A binder for this site on the ribonuclease VapC has to cover a chemically mixed surface. Exposed leucine, phenylalanine, tyrosine and methionine side chains lie among aspartates, arginines and bare backbone, and burying the nonpolar groups risks stripping water from polar neighbours without giving them new partners.

The target, a VapC from the Terrabacteria group (possibly a single domain of it), is: MFLLDTNVISELFRPIPNPAVLAWYDQTPKRELFLSAITVAELDQGVALLPEGRRKEGLRAAVTTLVEMDFRDRVLSFDLEAAWQYGVLVEARSRQGLSVSVNDALIAAIALSRRCVVVTRNQKDFCGVAALQIFNPFEAAESGDADGSDD

The starting design, a 91-residue minibinder, is: DLILVALFFKDRKGRRFRVRIFMNESDPEKYRVEISPGGGPVREKKSKRPVPGGEPLPPREVKKSEVADENGKNDKDKIKKLVEEIIDEYQ

The predicted pose of the binder on its target:
């Protein structure tokens, strides 16, 4: 299961998205692609803070349609199981002296509870969590080199 | 033009497409549909051509009513129908 963060989803709205991100997203089974409710809230917030006008309304429509059509029934909530992961994860990061973003901690807790790989452009925002798997599709050489030869 | 829809669509045959729909700023009742066949990097075998699906379909101009409901909101069933019809024309 892949849990996509805001930066990965926002790439889909660019006129010319990063080809590696597109290739990864397109070749990944749709049933394996998830959003957290935290990511949906971040997407909605980004639109809500735009100046009033046609661009804001267009992006609102695009975000709503994406979530409801591409991710229906694949939006993961911060539930009780995630809540038990949250405390452990925050403590581990504090011991390492790492700053803690509340939203990143919530996303990481969901990913740990559901055994998801966090898919993000900013892997350093999730570093220091030993059990957390992270993948950055913006860096074309990461998994592709190993898989292209050995699979 | 202003983006209204950005989706990764899977048709009835399991083929994947990137769909984007834009509003024409000069005429908000006209929408432009861009469909690119999906697929990761396609490794061409020496004896075979690339799989069809890397080339974008010609852009389509459609009416807002083919995408949106009577309230002007994107309609999921209309979008699915429209995209399937366009893809089927390029069988």
């Amino acid at each position: 299961m892949f849990l996509l963060d805001t930066n990965v989803i926002s790439e889909l709205f660019r006129p010319i998205p990063n080809p590696a991100v597109l290739a990864w997203y397109d070749q990944t089974p749709k049933r394996e692609l998830f959003l957290s409710a935290i990511t949906v809230a971040e997407l909605d917030q980004g639109v809500a803070l735009l100046p009033e006008g046609r661009r804001k309304e267009g992006l609102r429509a695009a975000v709503t349609t994406l979530v409801e059509m591409d991710f229906r029934d694949r939006v993961l909530s911060f539930d009780l199981e995630a809540a038990w992961q949250y405390g452990v994860l925050v403590e581990a990061r504090s011991r390492q002296g790492l700053s803690v973003s509340v939203n990143d901690a919530l996303i990481a807790a969901i990913a740990l509870s559901r055994r998801c790989v966090v898919v993000t452009r900013n892997q350093k925002d999730f570093c220091g969590v030993a059990a957390l798997q992270i993948f950055n599709p913006f860096e074309a050489a990461e998994s592709g080199d190993a898989d292209g030869s050995d699979d | 033009d202003l983006i209204l829809v950005a989706l990764f669509f899977k048709d009835r045959k399991g083929r994947r497409f990137r769909v984007r729909i834009f509003m024409n700023e000069s005429d908000p009742e006209k929408y432009r549909v861009e469909i690119s066949p999906g697929g990761g990097p396609v490794r061409e075998k020496k004896s075979k051509r690339p799989v069809p699906g890397g080339e974008p379909l010609p852009p389509r101009e459609v009416k807002k009513s083919e995408v949106a409901d009577e309230n002007g909101k994107n309609d999921k069933d209309k979008i699915k129908k429209l995209v399937e019809e366009i893809i089927d024309e390029y069988q």

All structures and effects described here are computed, with predicted complexes judged at their interface, and none is measured. Each trial is made on the best design so far, called the reference, and compared with it. Substitutions are always in the binder.

Trial 1 is Arg16Lys/Phe17Tyr/Asn74Ile/Tyr90Glu. Arg16, on the binder's second strand, hydrogen-bonds to the backbone of target Asp26 and Thr28, and loop residue Asn74 bonds to target Thr65. Phe17 and Tyr90 have no lasting contact with the target. The modelled interface deteriorates sharply, and no reliable binding arrangement emerges. Lost hydrogen bonds or a disturbed binder fold could be responsible, but the four substitutions cannot be separated.

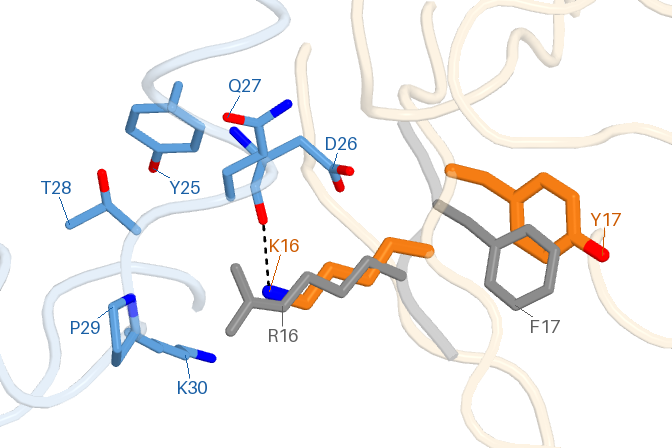
Arg16Lys and Phe17Tyr near target residues Tyr25 to Lys30, with old side chains in gray, new ones in orange and target residues in blue. Only one of the repeated predictions is pictured each time, with dashes for its possible hydrogen bonds; only those that persist from model to model count as bonds in the text.

Trial 2, Phe8His, alters a first-strand residue that lies against target Leu12, Leu22 and Tyr25 and bonds through its backbone to Asp70. The modelled interface is about as good as before. Histidine keeps the backbone bond and the Tyr25 contact but trades the leucines for a hydrogen bond to target Asp26, which also gains a salt bridge from binder Arg18. The polar gains may offset the lost nonpolar packing. Phe8 stays.

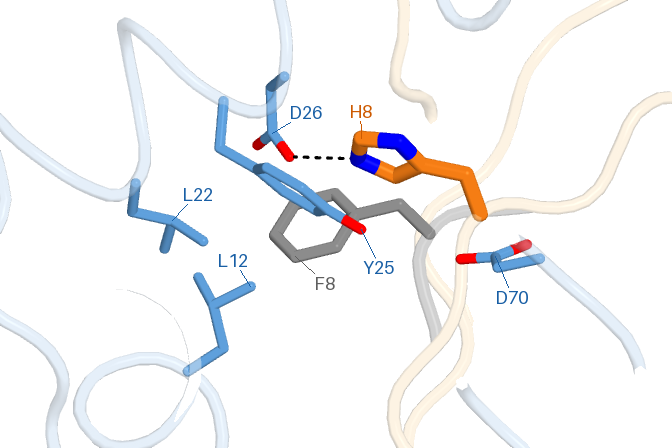
Phe8His with target Leu12, Leu22, Tyr25, Asp26 and Asp70.

In trial 3, Gly38Leu adds a side chain to a loop position that only grazes target Asp26. The substitution is expected to help, and this design becomes the reference. Leucine rests on target Tyr25 and Asp26, while binder Phe8 leaves Leu22 and picks up Phe13 and Asp70. The new side chain probably covers helix surface that glycine leaves open.

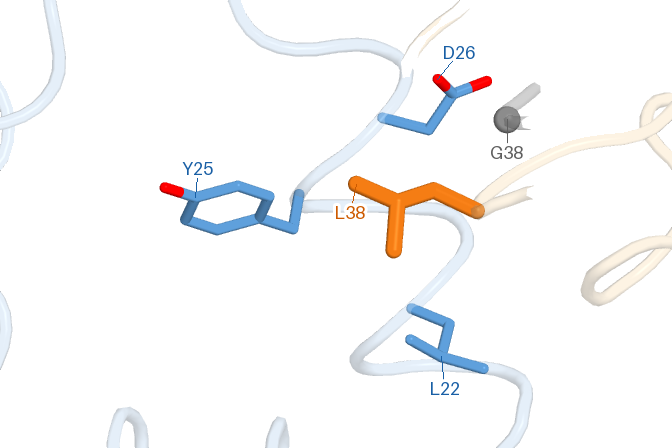
Gly38Leu beside target Leu22, Tyr25 and Asp26.

Trial 4 tests Val5Met on the first strand, where valine makes only glancing contact with target Ala62 and Thr65. A much weaker binder is expected, with no dependable placement on the target, and the variant is dropped. So light a contact does not explain the loss. Perhaps the strand needs a β-branched residue here, or has no room for a longer one.

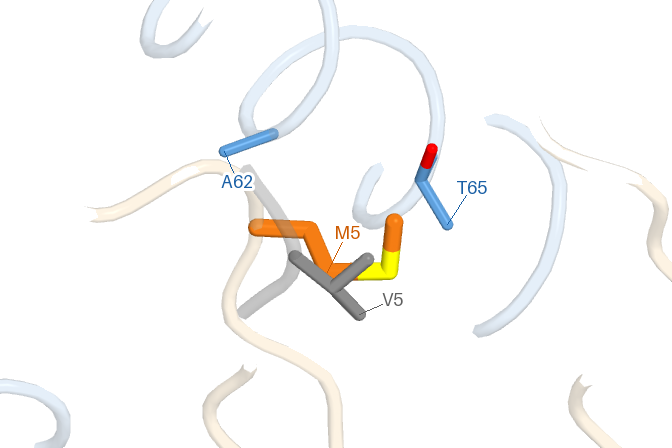
Val5Met, overlaid on the reference's pose, near target Ala62 and Thr65.

Trial 5 is Lys76Tyr, in the binder's helix, where lysine leans on target Met69. The prediction hardly changes, so lysine is kept. Tyrosine lies on the same methionine, suggesting that its ring and the lysine's hydrocarbon stem do much the same job in this arrangement.

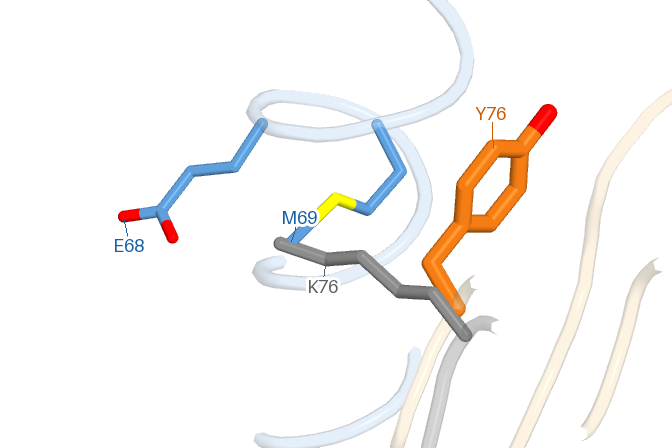
Lys76Tyr next to target Glu68 and Met69.

Trial 6, Arg20Met, replaces a second-strand arginine that in the current reference sits against target Phe13. The modelled interface improves, and Met20 is carried forward. Methionine keeps the Phe13 contact, although binder Arg18 loses a bond to the backbone of target Pro15. A flexible, uncharged side chain can plausibly cover the ring without the cost of partly burying a charge.

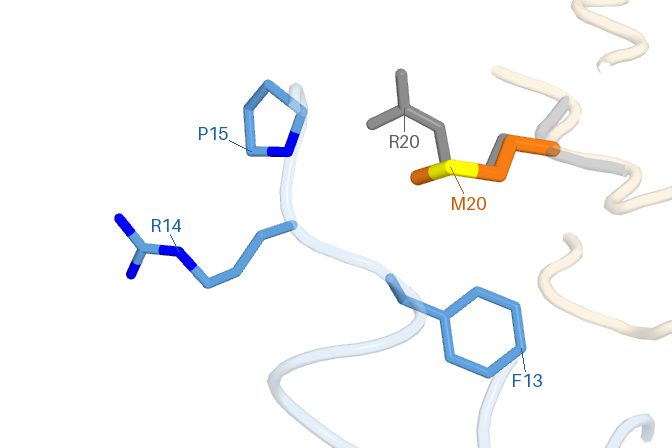
Arg20Met with target Phe13, Arg14 and Pro15.

Trial 7 makes Leu7Met at a first-strand position touching target Met69. The result is expected to be a stronger binder and takes over as the reference. Met7 still meets Met69, and the neighbouring binder Phe8 now also reaches target Leu66. An unbranched side chain may let the strand settle more closely against this helix.

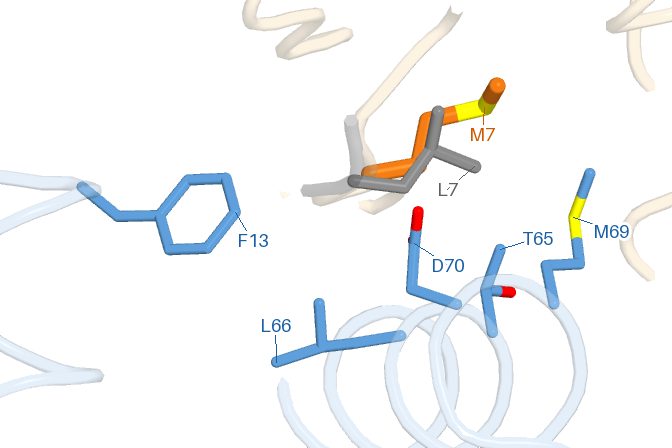
Leu7Met among target Phe13, Thr65, Leu66, Met69 and Asp70.

In trial 8, Gly39Ser changes a loop glycine that just brushes target Asp26. It is expected to make little difference and is not adopted. The serine hydrogen-bonds to Asp26, while binder Arg18 comes off target Pro17. An exposed hydrogen bond often gains little, since water already satisfies both partners.

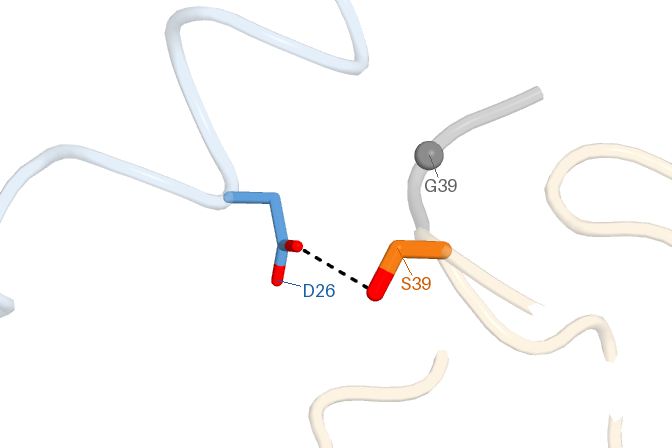
Gly39Ser and target Asp26.

Trial 9 combines Leu4Ile/Phe8Asp/Arg18Lys/Leu38Gly. Leu4 touches target Gly58 and shares a backbone hydrogen bond with Ala62, and Phe8 is surrounded by target Leu12, Phe13, Tyr25, Leu66 and Asp70. Arg18 bonds to the backbone of target Leu12 and Arg14, and Leu38 covers Tyr25 and Asp26. Together the substitutions are expected to hurt badly. No trustworthy complex is predicted, and the reference stands. Placing a carboxylate in a nonpolar pocket beside Asp70 is a likely problem, as is undoing the gain at position 38, but neither is isolated here.

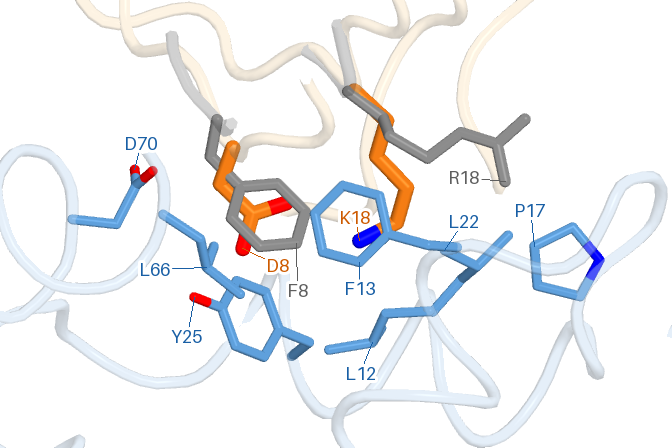
Phe8Asp and Arg18Lys, overlaid on the reference's pose, with target Leu12, Phe13, Pro17, Tyr25, Leu66 and Asp70.

Trial 10, Leu38Asn, swaps the leucine on target Tyr25 and Asp26 for a polar residue of similar size. The modelled interface deteriorates markedly, so leucine remains. Asparagine gains a hydrogen bond to Asp26 but no longer reaches Tyr25, and binder Phe8 loses target Leu66. The bond apparently cannot repay the lost nonpolar cover.

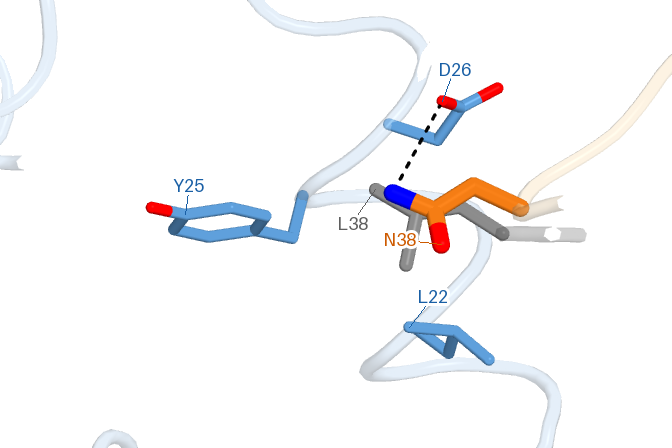
Leu38Asn beside target Leu22, Tyr25 and Asp26.

Trial 11 replaces the same leucine, again starting from its contacts with Tyr25 and Asp26, through Leu38Val. This is expected to be a weaker binder and is set aside. Valine touches target Leu22 and Asp26 but misses Tyr25. Binder Phe8 again loses Leu66, and Arg16 loses its bond to the Asp26 backbone. With leucine ahead of glycine, asparagine and valine, the position seems to need both nonpolar character and reach.

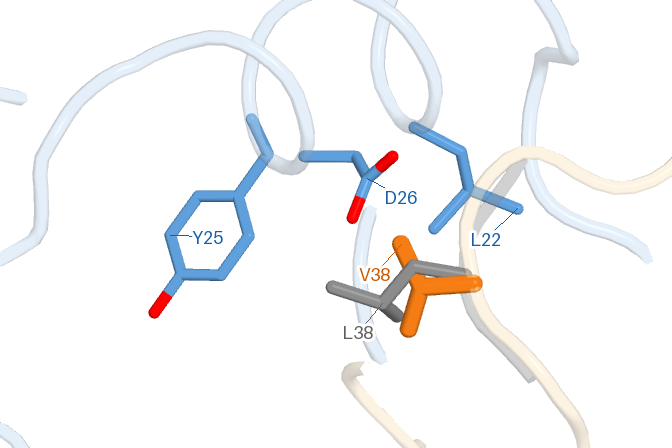
Leu38Val beside target Leu22, Tyr25 and Asp26.

Trial 12 is Met7Phe/Met20Tyr/Leu38Pro/Asn74Leu. The methionines rest on target Met69 and Phe13 respectively, Leu38 on Tyr25 and Asp26, and Asn74 bonds to Thr65. Predicted binding is far weaker, the model finds no convincing docking, and nothing is retained. Rigid rings may not fit where methionines do, proline constrains the loop, and leucine cannot make the Thr65 bond. Any of these could contribute.

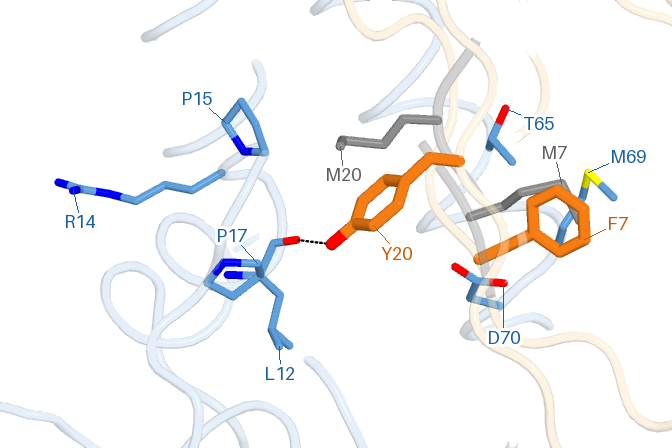
Met7Phe and Met20Tyr with target Leu12, Arg14, Pro15, Pro17, Thr65, Met69 and Asp70.

Trial 13 brings Leu2Ala/Ala6Val/Arg18Gln/Glu25Arg. Leu2 lies along target Arg54 and Arg55, Ala6 touches Phe13, Arg18 holds the backbone of Leu12 and Arg14, and Glu25 only skims Arg54. The modelled interface deteriorates greatly, leaving the reference in place. The binder docks differently: Val6 sits by target Ala61, Ala62 and Thr65, Ala2 scarcely reaches Glu57, and Gln18 has no stable partner. Arg25 forms a salt bridge with target Glu57 but approaches the like-charged Arg54. The loss of anchoring at positions 2 and 18 may matter, though no single substitution can be blamed.

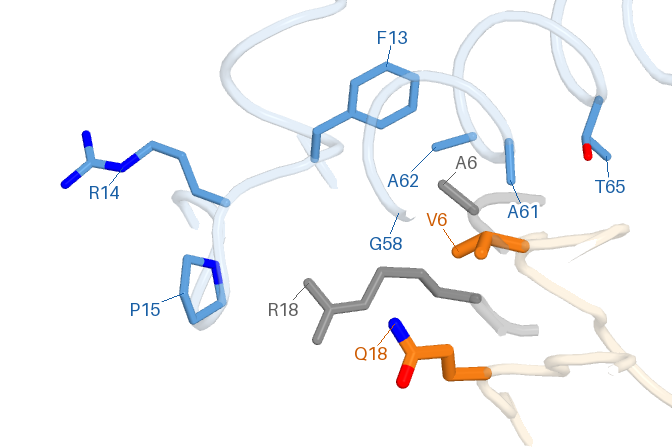
Ala6Val and Arg18Gln with target Phe13, Arg14, Pro15, Gly58, Ala61, Ala62 and Thr65.

In trial 14, Phe8Lys replaces the ring nestled among target Leu12, Phe13, Tyr25, Leu66 and Asp70. It is expected to hurt severely and is rejected. Lysine turns to the backbone of target Tyr25, Asp26 and Thr28, abandoning Leu12, Phe13 and Leu66. The binder shifts, and its Leu4 loses the backbone bond to Ala62. Since histidine is tolerated in an earlier design, the likely trouble is a full charge and the absence of a ring, more than polarity as such.

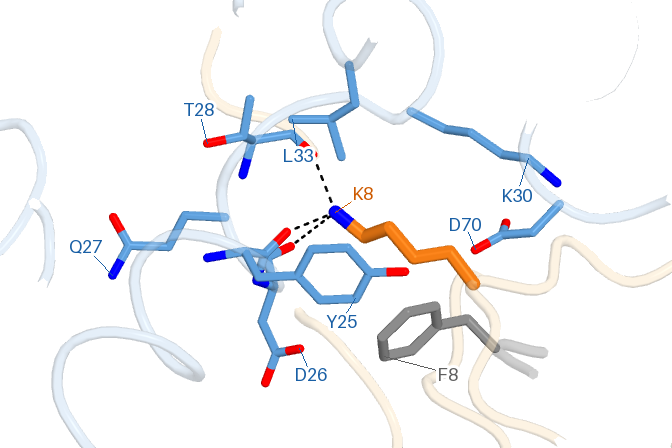
Phe8Lys with target Tyr25, Asp26, Thr28, Lys30, Leu33 and Asp70.

Trial 15, Arg16Asn, shortens a residue that bonds to the backbone of target Tyr25, Asp26 and Thr28. The modelled interface holds level, and arginine stays. Asparagine bonds to both the backbone and the side chain of Asp26, so a neutral hydrogen-bond donor appears sufficient here.

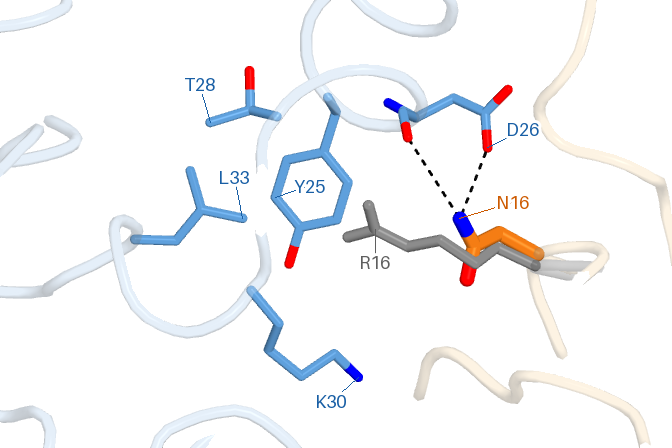
Arg16Asn near target Tyr25, Asp26, Thr28, Lys30 and Leu33.

Trial 16 is Met7Leu/Arg12Tyr/Gly39Ser/Lys76Tyr. Met7 and Lys76 both touch target Met69, with the lysine also close to the like-charged Arg72. Gly39 grazes Asp26, and Arg12 has no regular target partner. The modelled interface improves, and all four substitutions are kept. Leu7 now meets target Phe13, Ser39 bonds to Asp26, Tyr76 spreads over Thr65, Glu68 and Met69, and Tyr12 remains out of contact.

The first strand also slides by about one residue. Binder Val5 takes over the Ala62 backbone bond from Leu4, Phe9 occupies the pocket that held Phe8, Phe8 moves onto Met69, and Leu2 leaves Arg54 and Arg55. Ser39 and Tyr76 are each neutral alone in earlier references, and Met7Leu reverses an earlier gain. The benefit may therefore lie in the combination and the new alignment, and it cannot be credited to one substitution.

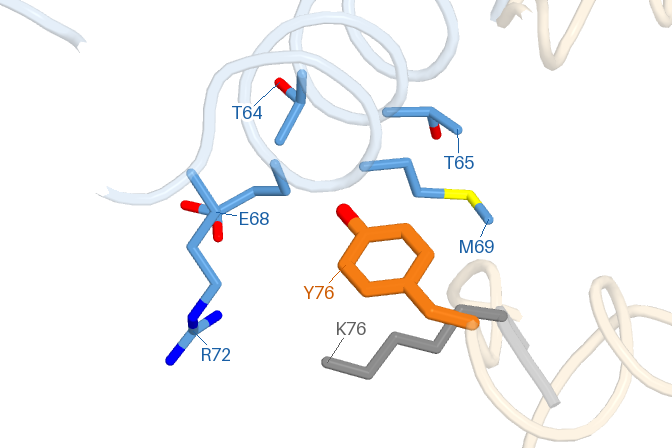
Lys76Tyr with target Thr64, Thr65, Glu68, Met69 and Arg72.

This design is the best overall. It differs from the start by Arg12Tyr/Arg20Met/Gly38Leu/Gly39Ser/Lys76Tyr, and its interface is confidently predicted and modelled as far better than the original.

Its sequence is: DLILVALFFKDYKGRRFRVMIFMNESDPEKYRVEISPLSGPVREKKSKRPVPGGEPLPPREVKKSEVADENGKNDYDKIKKLVEEIIDEYQ

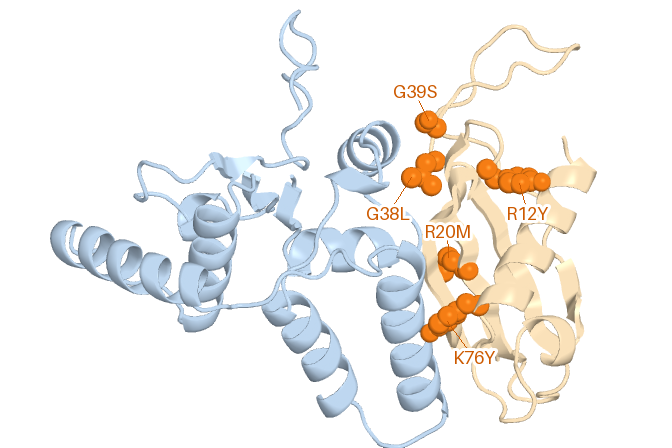
The final complex, with the target in pale blue, the binder in pale orange and side chains that differ from the start as orange spheres.

The predictions favor a binder whose first strand lays nonpolar side chains across target Phe13, Ala62 and Met69 and puts an aromatic ring among Leu12, Tyr25, Leu66 and Asp70. That ring is Phe8 or, once the strand slides, Phe9. They favor leucine at binder position 38, against the helix carrying Asp26, and methionine over arginine at 20, although Met20 has no steady target contact in the final arrangement. Methionine at 7 helps in the earlier alignment, while leucine serves in the later one.

Around this core, the best models keep hydrogen-bond donors: Arg18 for the target backbone from Leu12 to Pro15, arginine or asparagine at 16 near Asp26, and Asn74 for Thr65. Positions 18 and 74 are never varied alone, so their importance is less certain. Serine at 39 and tyrosine at 76 fit but show no benefit individually. The predictions disfavor a charged side chain in the aromatic pocket, a short or polar one at 38, and methionine in place of Val5. At this site, added hydrogen bonds are not expected to make up for extensive loss of nonpolar packing.